# Designing a minibinder for the ribonuclease P protein component

## The target and its site

The target is the protein component of ribonuclease P from a Patescibacteria bacterium. Ribonuclease P trims the 5′ ends of precursor tRNAs.

Target sequence: MLPQENRLRQDRDFKRVHRQGRFAGFGFLSLKKVPNQLPDSRLAFLVGLKVSKKAVLRNQVKRRLREATRKHLRELKSGFDVVVFVRPEIAEKSYQDIEECLMRLFAKAQLIKSNNGEKSENY

Starting binder, 68 residues: DEVEKLLKEAEEIAEKANDEEYKKLVENYRKNPKKPPFDVDGDDEDGGGSVRIQLYALLMYREIFKNQ

The predicted pose of the binder on its target:
Amino acid sequence: MLPQENRLRQDRDFKRVHRQGRFAGFGFLSLKKVPNQLPDSRLAFLVGLKVSKKAVLRNQVKRRLREATRKHLRELKSGFDVVVFVRPEIAEKSYQDIEECLMRLFAKAQLIKSNNGEKSENY
Amino acid sequence: DEVEKLLKEAEEIAEKANDEEYKKLVENYRKNPKKPPFDVDGDDEDGGGSVRIQLYALLMYREIFKNQ
Repeated sequence: MLPQENRLRQDRDFKRVHRQGRFAGFGFLSLKKVPNQLPDSRLAFLVGLKVSKKAVLRNQVKRRLREATRKHLRELKSGFDVVVFVRPEIAEKSYQDIEECLMRLFAKAQLIKSNNGEKSENY
Repeated sequence: DEVEKLLKEAEEIAEKANDEEYKKLVENYRKNPKKPPFDVDGDDEDGGGSVRIQLYALLMYREIFKNQ
């Protein structure tokens, strides 16, 4: 579902995220991110067996995460490699819950673009 | 071999942390590498990712979810 340039797929890149990445967590989602020096951010979603023993359900969770990310892709900063992990309770969440939690996680991780002034948060 | 080194690293972390859930996760993977602990992102080629990706995922998982 994500464009190929936005997919994290190489073992060496997972190694770099593990060794050098910075953690953020929100609700039932967590991530590690690391700068990649590329024009695009790349993401992977890791859904553990603890979420469900049924592969169909785990694949549904991955599809929802990819869809929510693709929907908001223009709002995300470029230049980061990101690995997203999920807690088991995600199996009980609706698409809207997943989308909201994911976007709040990205904001907490400072992966949301805030140029043109608009985040207006005011400080 | 890097694969065995990574797996031993995860096993040492599991033993030192005295974390039964993580110990089971690592033990199950050593016993049956064909049942990887994570579904890794992939559309048409669903292989669960390479063994190295699974091992990096195991190491990151411990850091993210057990250290509160």

The site includes a helical stretch of the target (D11, F14, K15, V17, H18, R19), a largely hydrophobic sheet surface (F23, S30, K32, V83, F85), and a segment from F45 to K50 flanked by the basic R58, K62 and R66.

The binder lays its third helix across the helical stretch and the sheet, while a loop, residues 37 to 41, runs alongside the target's 45 to 49. All structures and outcomes here come from computational prediction, and none is measured. Each round mutates the best design so far, called the template.

## Round 1: P37→M, R52→A, F65→Q

For P37→M, R52→A and F65→Q together, computed binding is essentially unaltered. Loop position 37 keeps its hydrogen bond to target L49, which runs between backbones and needs no particular side chain. In helix 3, A52 still touches target D11 but cannot form arginine's salt bridge, and Q65 gives up the packing on target R87. These contacts seem dispensable, although the mutations could offset one another. The template stays.

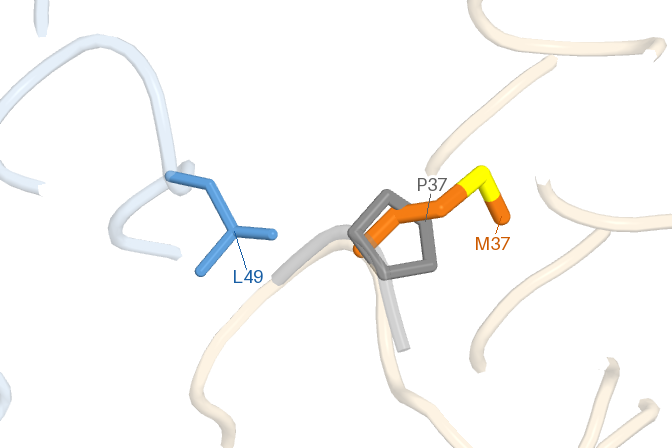
Binder P37→M beside target L49, with the old side chain gray, the new one orange and the target blue. Only one of the repeated predictions is pictured each time, with dashes for its possible hydrogen bonds; the discussion ignores those that don't recur across predictions.

## Round 2: G49→K, R62→F

The G49→K, R62→F variant is predicted to engage the target more strongly than the template does. Neither helix 3 position makes steady contact before or after. Elsewhere, binder D41 gains packing on target F45, while binder F38 and Y61 lose theirs on target F85. The contacts do not explain the gain, and neither mutation can claim it alone. Both enter the template.

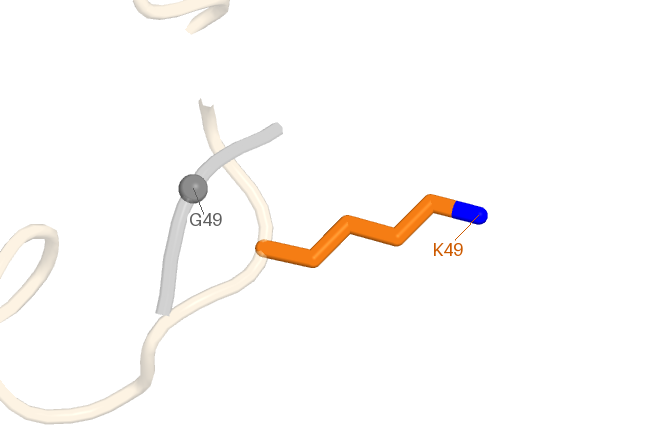
Binder G49→K, with no target residue near enough to draw.

## Round 3: F38→M, F65→W

With F38→M and F65→W, the binder's modelled hold loosens. In the loop, M38 keeps the contact with target G48 and adds L46. W65 still lies against target R87 but trades F85 for K50. The larger ring may fit poorly, or the loop may miss its rigid phenylalanine. Neither mutation is kept.

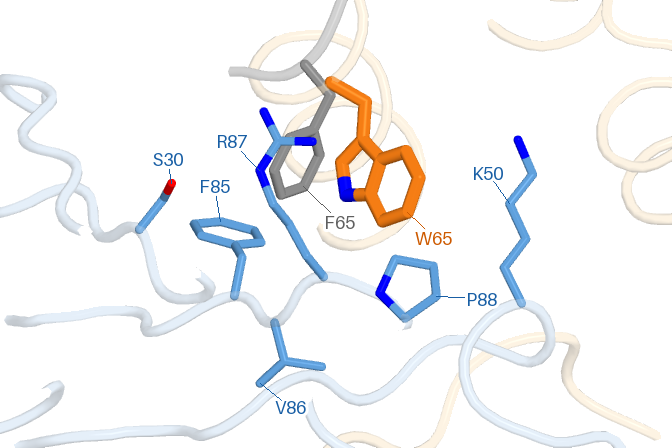
Binder F65→W among target S30, K50, F85, V86, R87 and P88.

## Round 4: S50→R

The computed result of S50→R is tighter binding. The serine in helix 3 only grazes target D11, and the arginine has no steady partner. Nearby, binder K49 settles against D11, and binder D41 exchanges its backbone hydrogen bond and packing with target F45 for a salt bridge to target K62. The benefit may therefore be indirect. R50 joins the template.

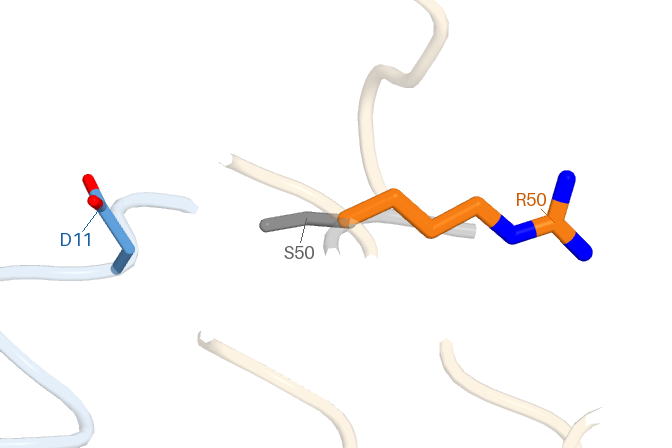
Binder S50→R near target D11.

## Round 5: E21→H

The E21→H variant is predicted to engage the target less strongly than the template. In helix 2, E21 both lies against target K50 and pairs with its charge. Histidine, usually neutral, keeps only the packing, so the missing salt bridge is a likely cause. Binder F65 also loses touch with target F85 and R87. E21 stays.

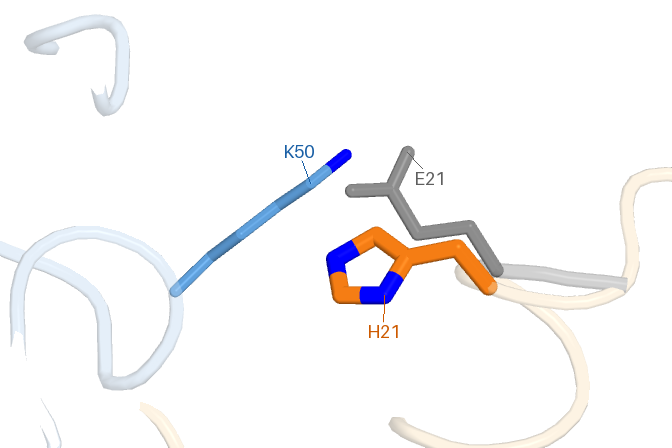
Binder E21→H next to target K50.

## Round 6: E21→M

With E21→M, the predicted hold loosens as well. Methionine can line the hydrocarbon stem of target K50 but offers nothing to its charged tip. Two different replacements now keep the packing, lose the salt bridge and fare worse, which suggests that the negative charge matters. The template is unchanged.

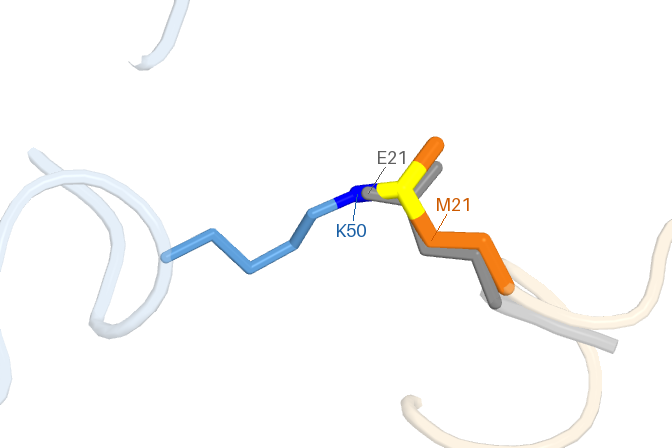
Binder E21→M next to target K50.

## Round 7: K49→G

For K49→G, computed binding is about the same. The lysine now hydrogen bonds to target Q10 and rests on D11, whereas glycine scarcely reaches D11. Those contacts evidently add little. This hints that F62 mattered more in round 2, though the arrival of R50 clouds the comparison. K49 remains.

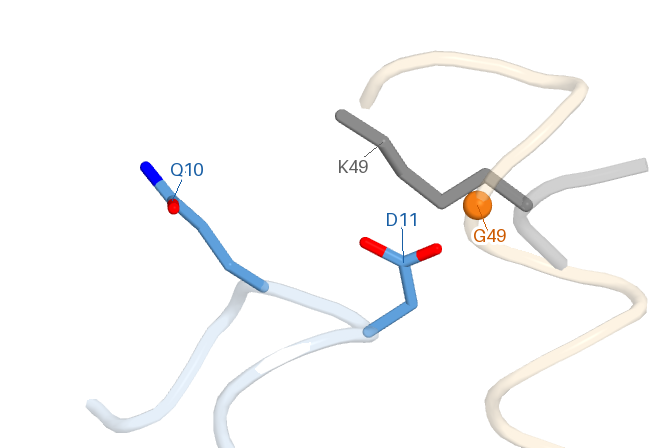
Binder K49→G beside target Q10 and D11.

## Round 8: E9→D

The E9→D variant is expected to engage the target about as strongly as the template. Aspartate is one carbon shorter, and the salt bridge from helix 1 to target R19 disappears. A charge pair at the edge of a site can be worth little, because water competes for both partners. E9 is retained.

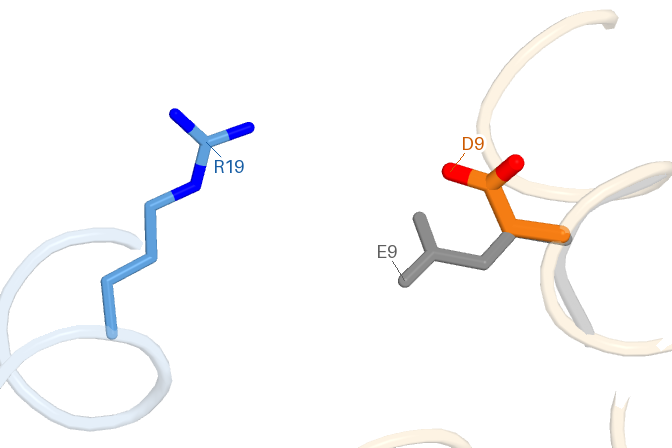
Binder E9→D near target R19.

## Round 9: R52→Y

With R52→Y, the modelled hold loosens. Tyrosine still touches target D11 but forms no salt bridge. Alanine also lacked that bridge in round 1, with no net cost, so charge may not be the whole story. The bulky ring could be shifting its surroundings: binder K49 leaves D11, and binder D41 returns from target K62 to F45. R52 stays.

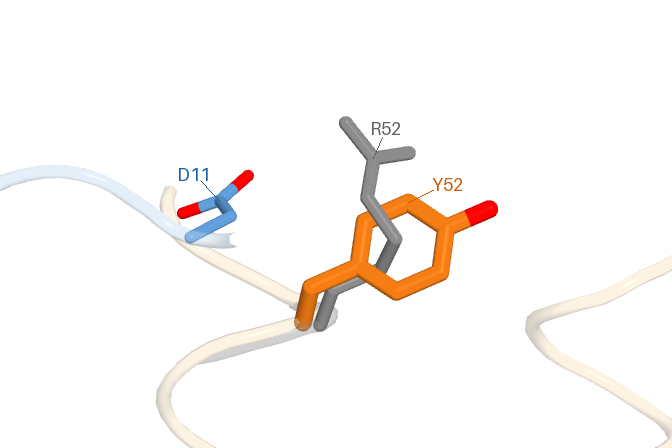
Binder R52→Y against target D11.

## Round 10: E21→D, L59→A, E63→Q

Computed binding for E21→D, L59→A and E63→Q is much weaker. D21 preserves the salt bridge to target K50. In helix 3, A59 offers target H18 a far smaller surface than leucine does, and Q63 reduces a salt bridge with target K32 to a hydrogen bond. These last two are plausible causes, but their shares cannot be separated. All three are dropped.

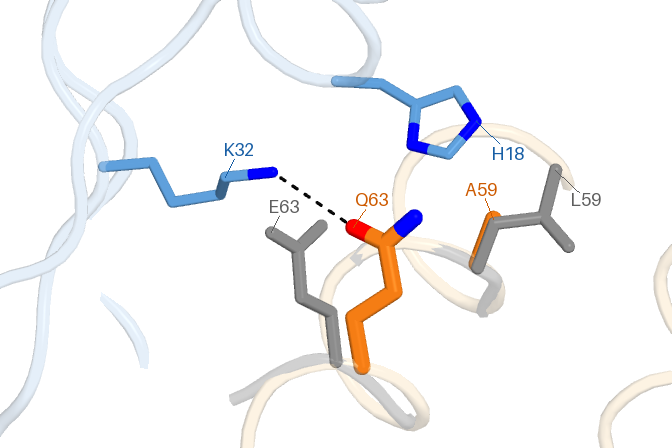
Binder E63→Q and L59→A with target H18 and K32.

## Round 11: E9→L, A14→V, K49→G

The E9→L, A14→V, K49→G variant is predicted to bind less strongly than the template. L9 loses the bridge to target R19 and G49 the bond to target Q10, both losses tolerated earlier. Position 14 has no steady target contact, but a branched valine may disturb helix 1. Helix 2 does rearrange its contacts, with binder D19 replacing E21 as the charge partner of target K50. The cause remains uncertain, and the template stays.

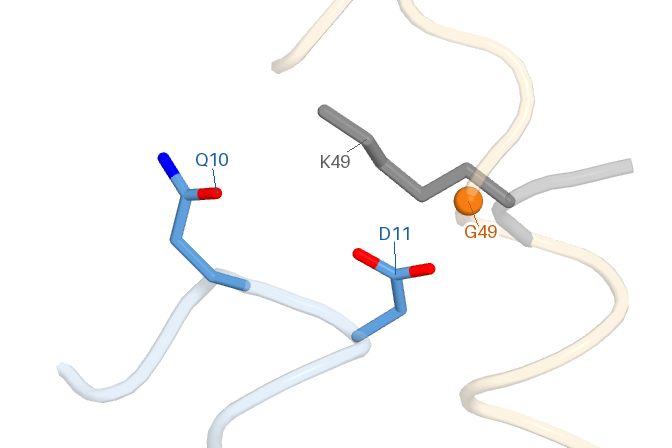
Binder K49→G with target Q10 and D11.

## Round 12: L6→Y, Y61→M

With L6→Y and Y61→M, the predicted hold loosens sharply. In helix 1, a leucine that just brushes target R19 becomes a tyrosine hydrogen bonded to target K15. M61 still meets target F85, but without a ring. Binder Y56, E63 and F65 lose packing on target H18, K32 and F85, respectively, so either mutation may have unsettled helix 3. Neither is kept.

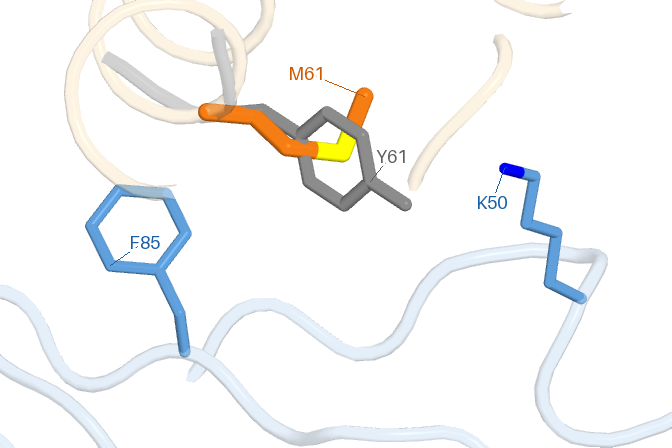
Binder Y61→M near target K50 and F85.

## Round 13: R52→Y, M60→N

For R52→Y with M60→N, computed binding is much weaker. Y52 again forfeits the bridge to target D11. M60 fills a pocket made of target V17, H18, K32, V83 and F85. The shorter, polar asparagine hydrogen bonds to H18 and K32 but abandons the hydrophobic residues. The loss exceeds that of R52→Y alone, suggesting that hydrogen bonds are poor compensation for filling this pocket. The template stands.

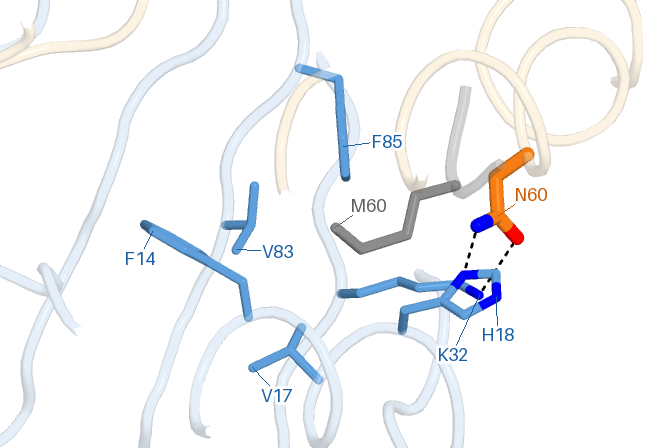
Binder M60→N among target F14, V17, H18, K32, V83 and F85.

## Round 14: L59→T

The L59→T variant is predicted to engage the target far less strongly than the template. Threonine still touches target H18, and binder E63 loses its packing on target K32, a modest change for so large an effect. Probably leucine covers the histidine ring better, and it also suits a helix better than threonine. Poorer coverage would fit alanine in round 10 too. L59 stays.

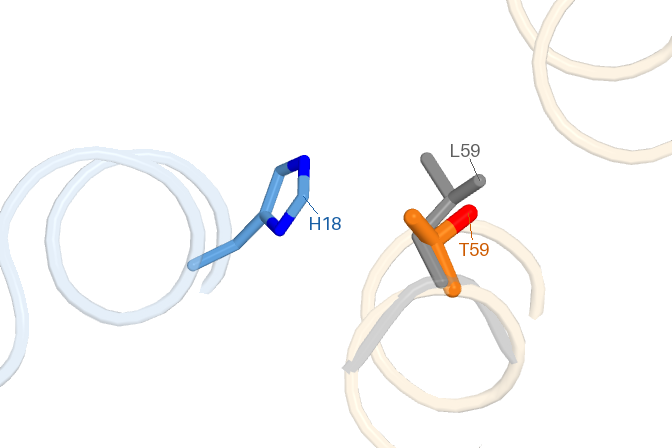
Binder L59→T against target H18.

## Round 15: K49→N

With K49→N, the modelled hold is essentially unchanged. Asparagine stays against target D11 but loses the bond to Q10, and binder D41 drops its bridge to target K62. As with glycine, position 49 appears tolerant. The template keeps its lysine.

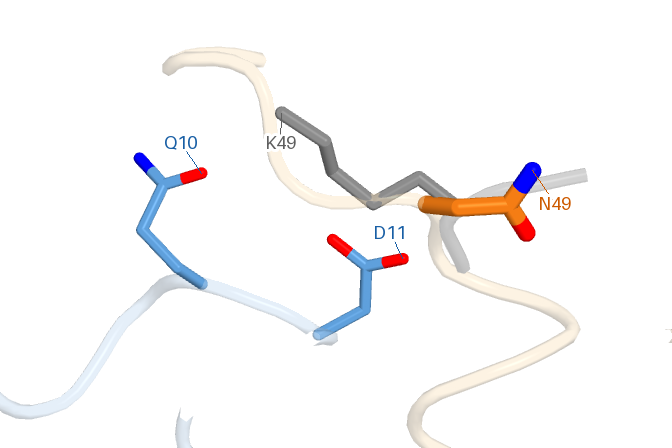
Binder K49→N beside target Q10 and D11.

## Round 16: V40→F

The computed result of V40→F is tighter binding. The loop valine touches target F14 and L46, while phenylalanine keeps only L46. Its broad ring may bury more hydrophobic surface there, though the contacts alone do not show why it helps. F40 enters the template.

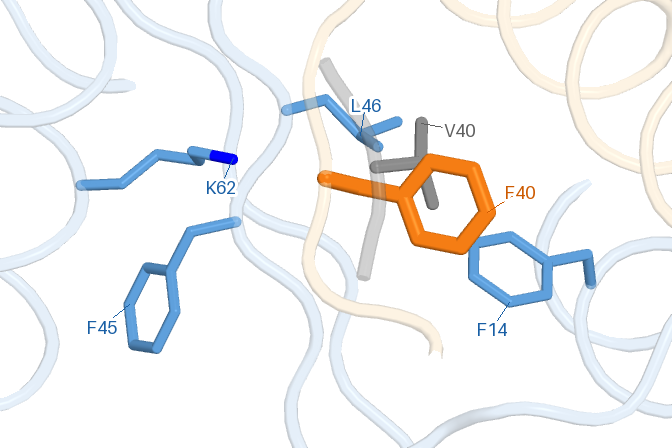
Binder V40→F among target F14, F45, L46 and K62.

## Round 17: M60→F, F65→N

The M60→F, F65→N variant is predicted to bind far less strongly than the template. F60 touches the same pocket residues as methionine, while N65 leaves target F85 and hardly reaches R87. Since a polar residue at 65 was tolerated in round 1, suspicion falls on the rigid ring at 60, which may fit worse than a flexible chain. That is not tested separately, and both mutations are dropped.

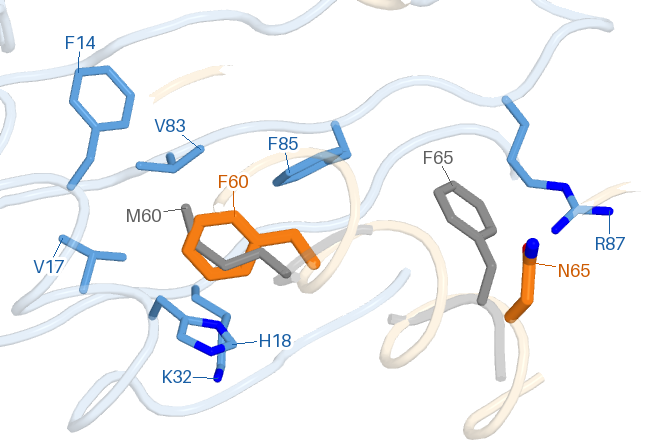
Binder M60→F and F65→N with target F14, V17, H18, K32, V83, F85 and R87.

## Round 18: D43→P, V51→A, F65→R

With D43→P, V51→A and F65→R, the predicted hold tightens. Loop position 43 only skims target R9 before and after, and position 51 has no steady contact. R65 gives up the packing on target F85 and R87, while binder I64 and N67 gain contacts with target S30 and F23, respectively. Proline may stiffen the loop, or the end of helix 3 may sit better, but no single mutation can be credited. All three are carried forward.

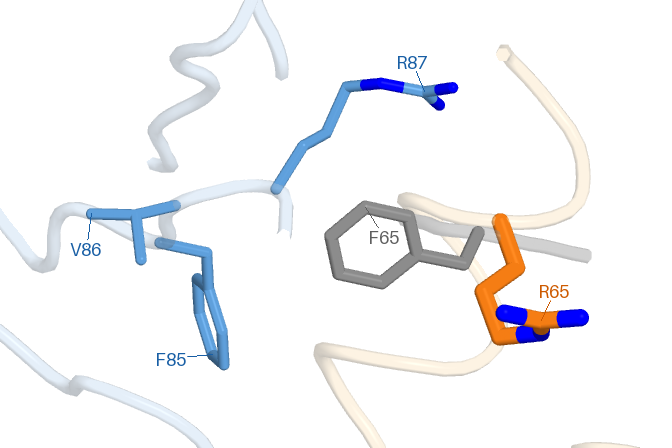
Binder F65→R near target F85, V86 and R87.

## Round 19: A57→M

For A57→M, computed binding is weaker. The alanine in helix 3 rests on target F85, whereas methionine extends to target F14 and L46. Binder F40 loses L46 and picks up F14, and binder F38 leaves F85. The longer chain seems to crowd space that the loop's rings already use. A57 stays.

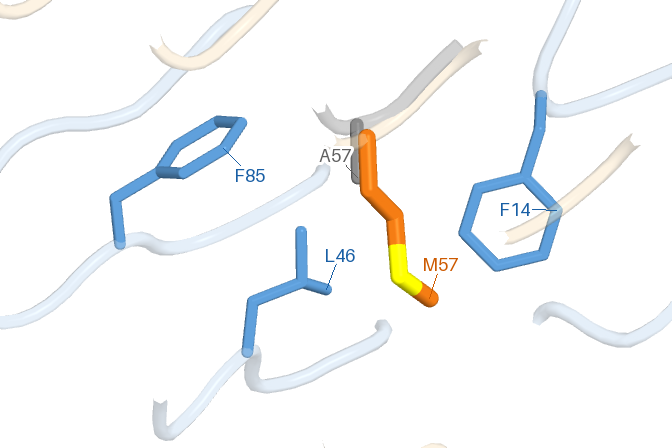
Binder A57→M among target F14, L46 and F85.

## The final design

The best design is the template from round 18, carrying V40→F, D43→P, G49→K, S50→R, V51→A, R62→F and F65→R. It is predicted to bind far better than the start, with a confidently modelled interface.

Final sequence: DEVEKLLKEAEEIAEKANDEEYKKLVENYRKNPKKPPFDFDGPDEDGGKRARIQLYALLMYFEIRKNQ

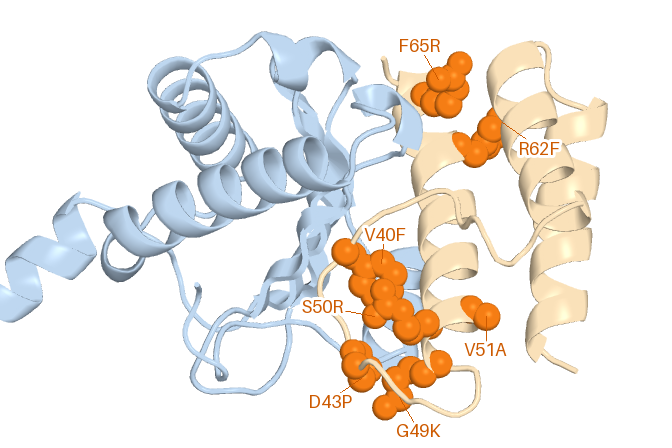
The final complex, with the target pale blue, the binder pale orange and the side chains that differ from the start as orange spheres.

## What this target wants

The predictions favor a closely fitted hydrophobic face on binder helix 3: leucine at 59 against target H18, flexible methionine at 60 in the pocket by V17, V83 and F85, and small alanine at 57. Binder I53, Y56 and I64 complete this face but are never varied, and Y61 is changed only alongside another mutation.

In the binder loop, the models favor phenylalanine at 40 on target L46. Backbone hydrogen bonds from positions 37 and 39 are retained, with D39 and D41 facing the target's R58, K62 and R66. An acid is favored at binder 21 opposite target K50, and possibly at 63 opposite target K32. Arginine does better than serine at 50 and better than tyrosine at 52. Position 49, the salt bridge from position 9 and the ring at 65 appear negotiable.

The predictions argue against smaller or polar residues at 59 and 60, added bulk at 57, loss of the charge at 21 and, less certainly, a ring at 60.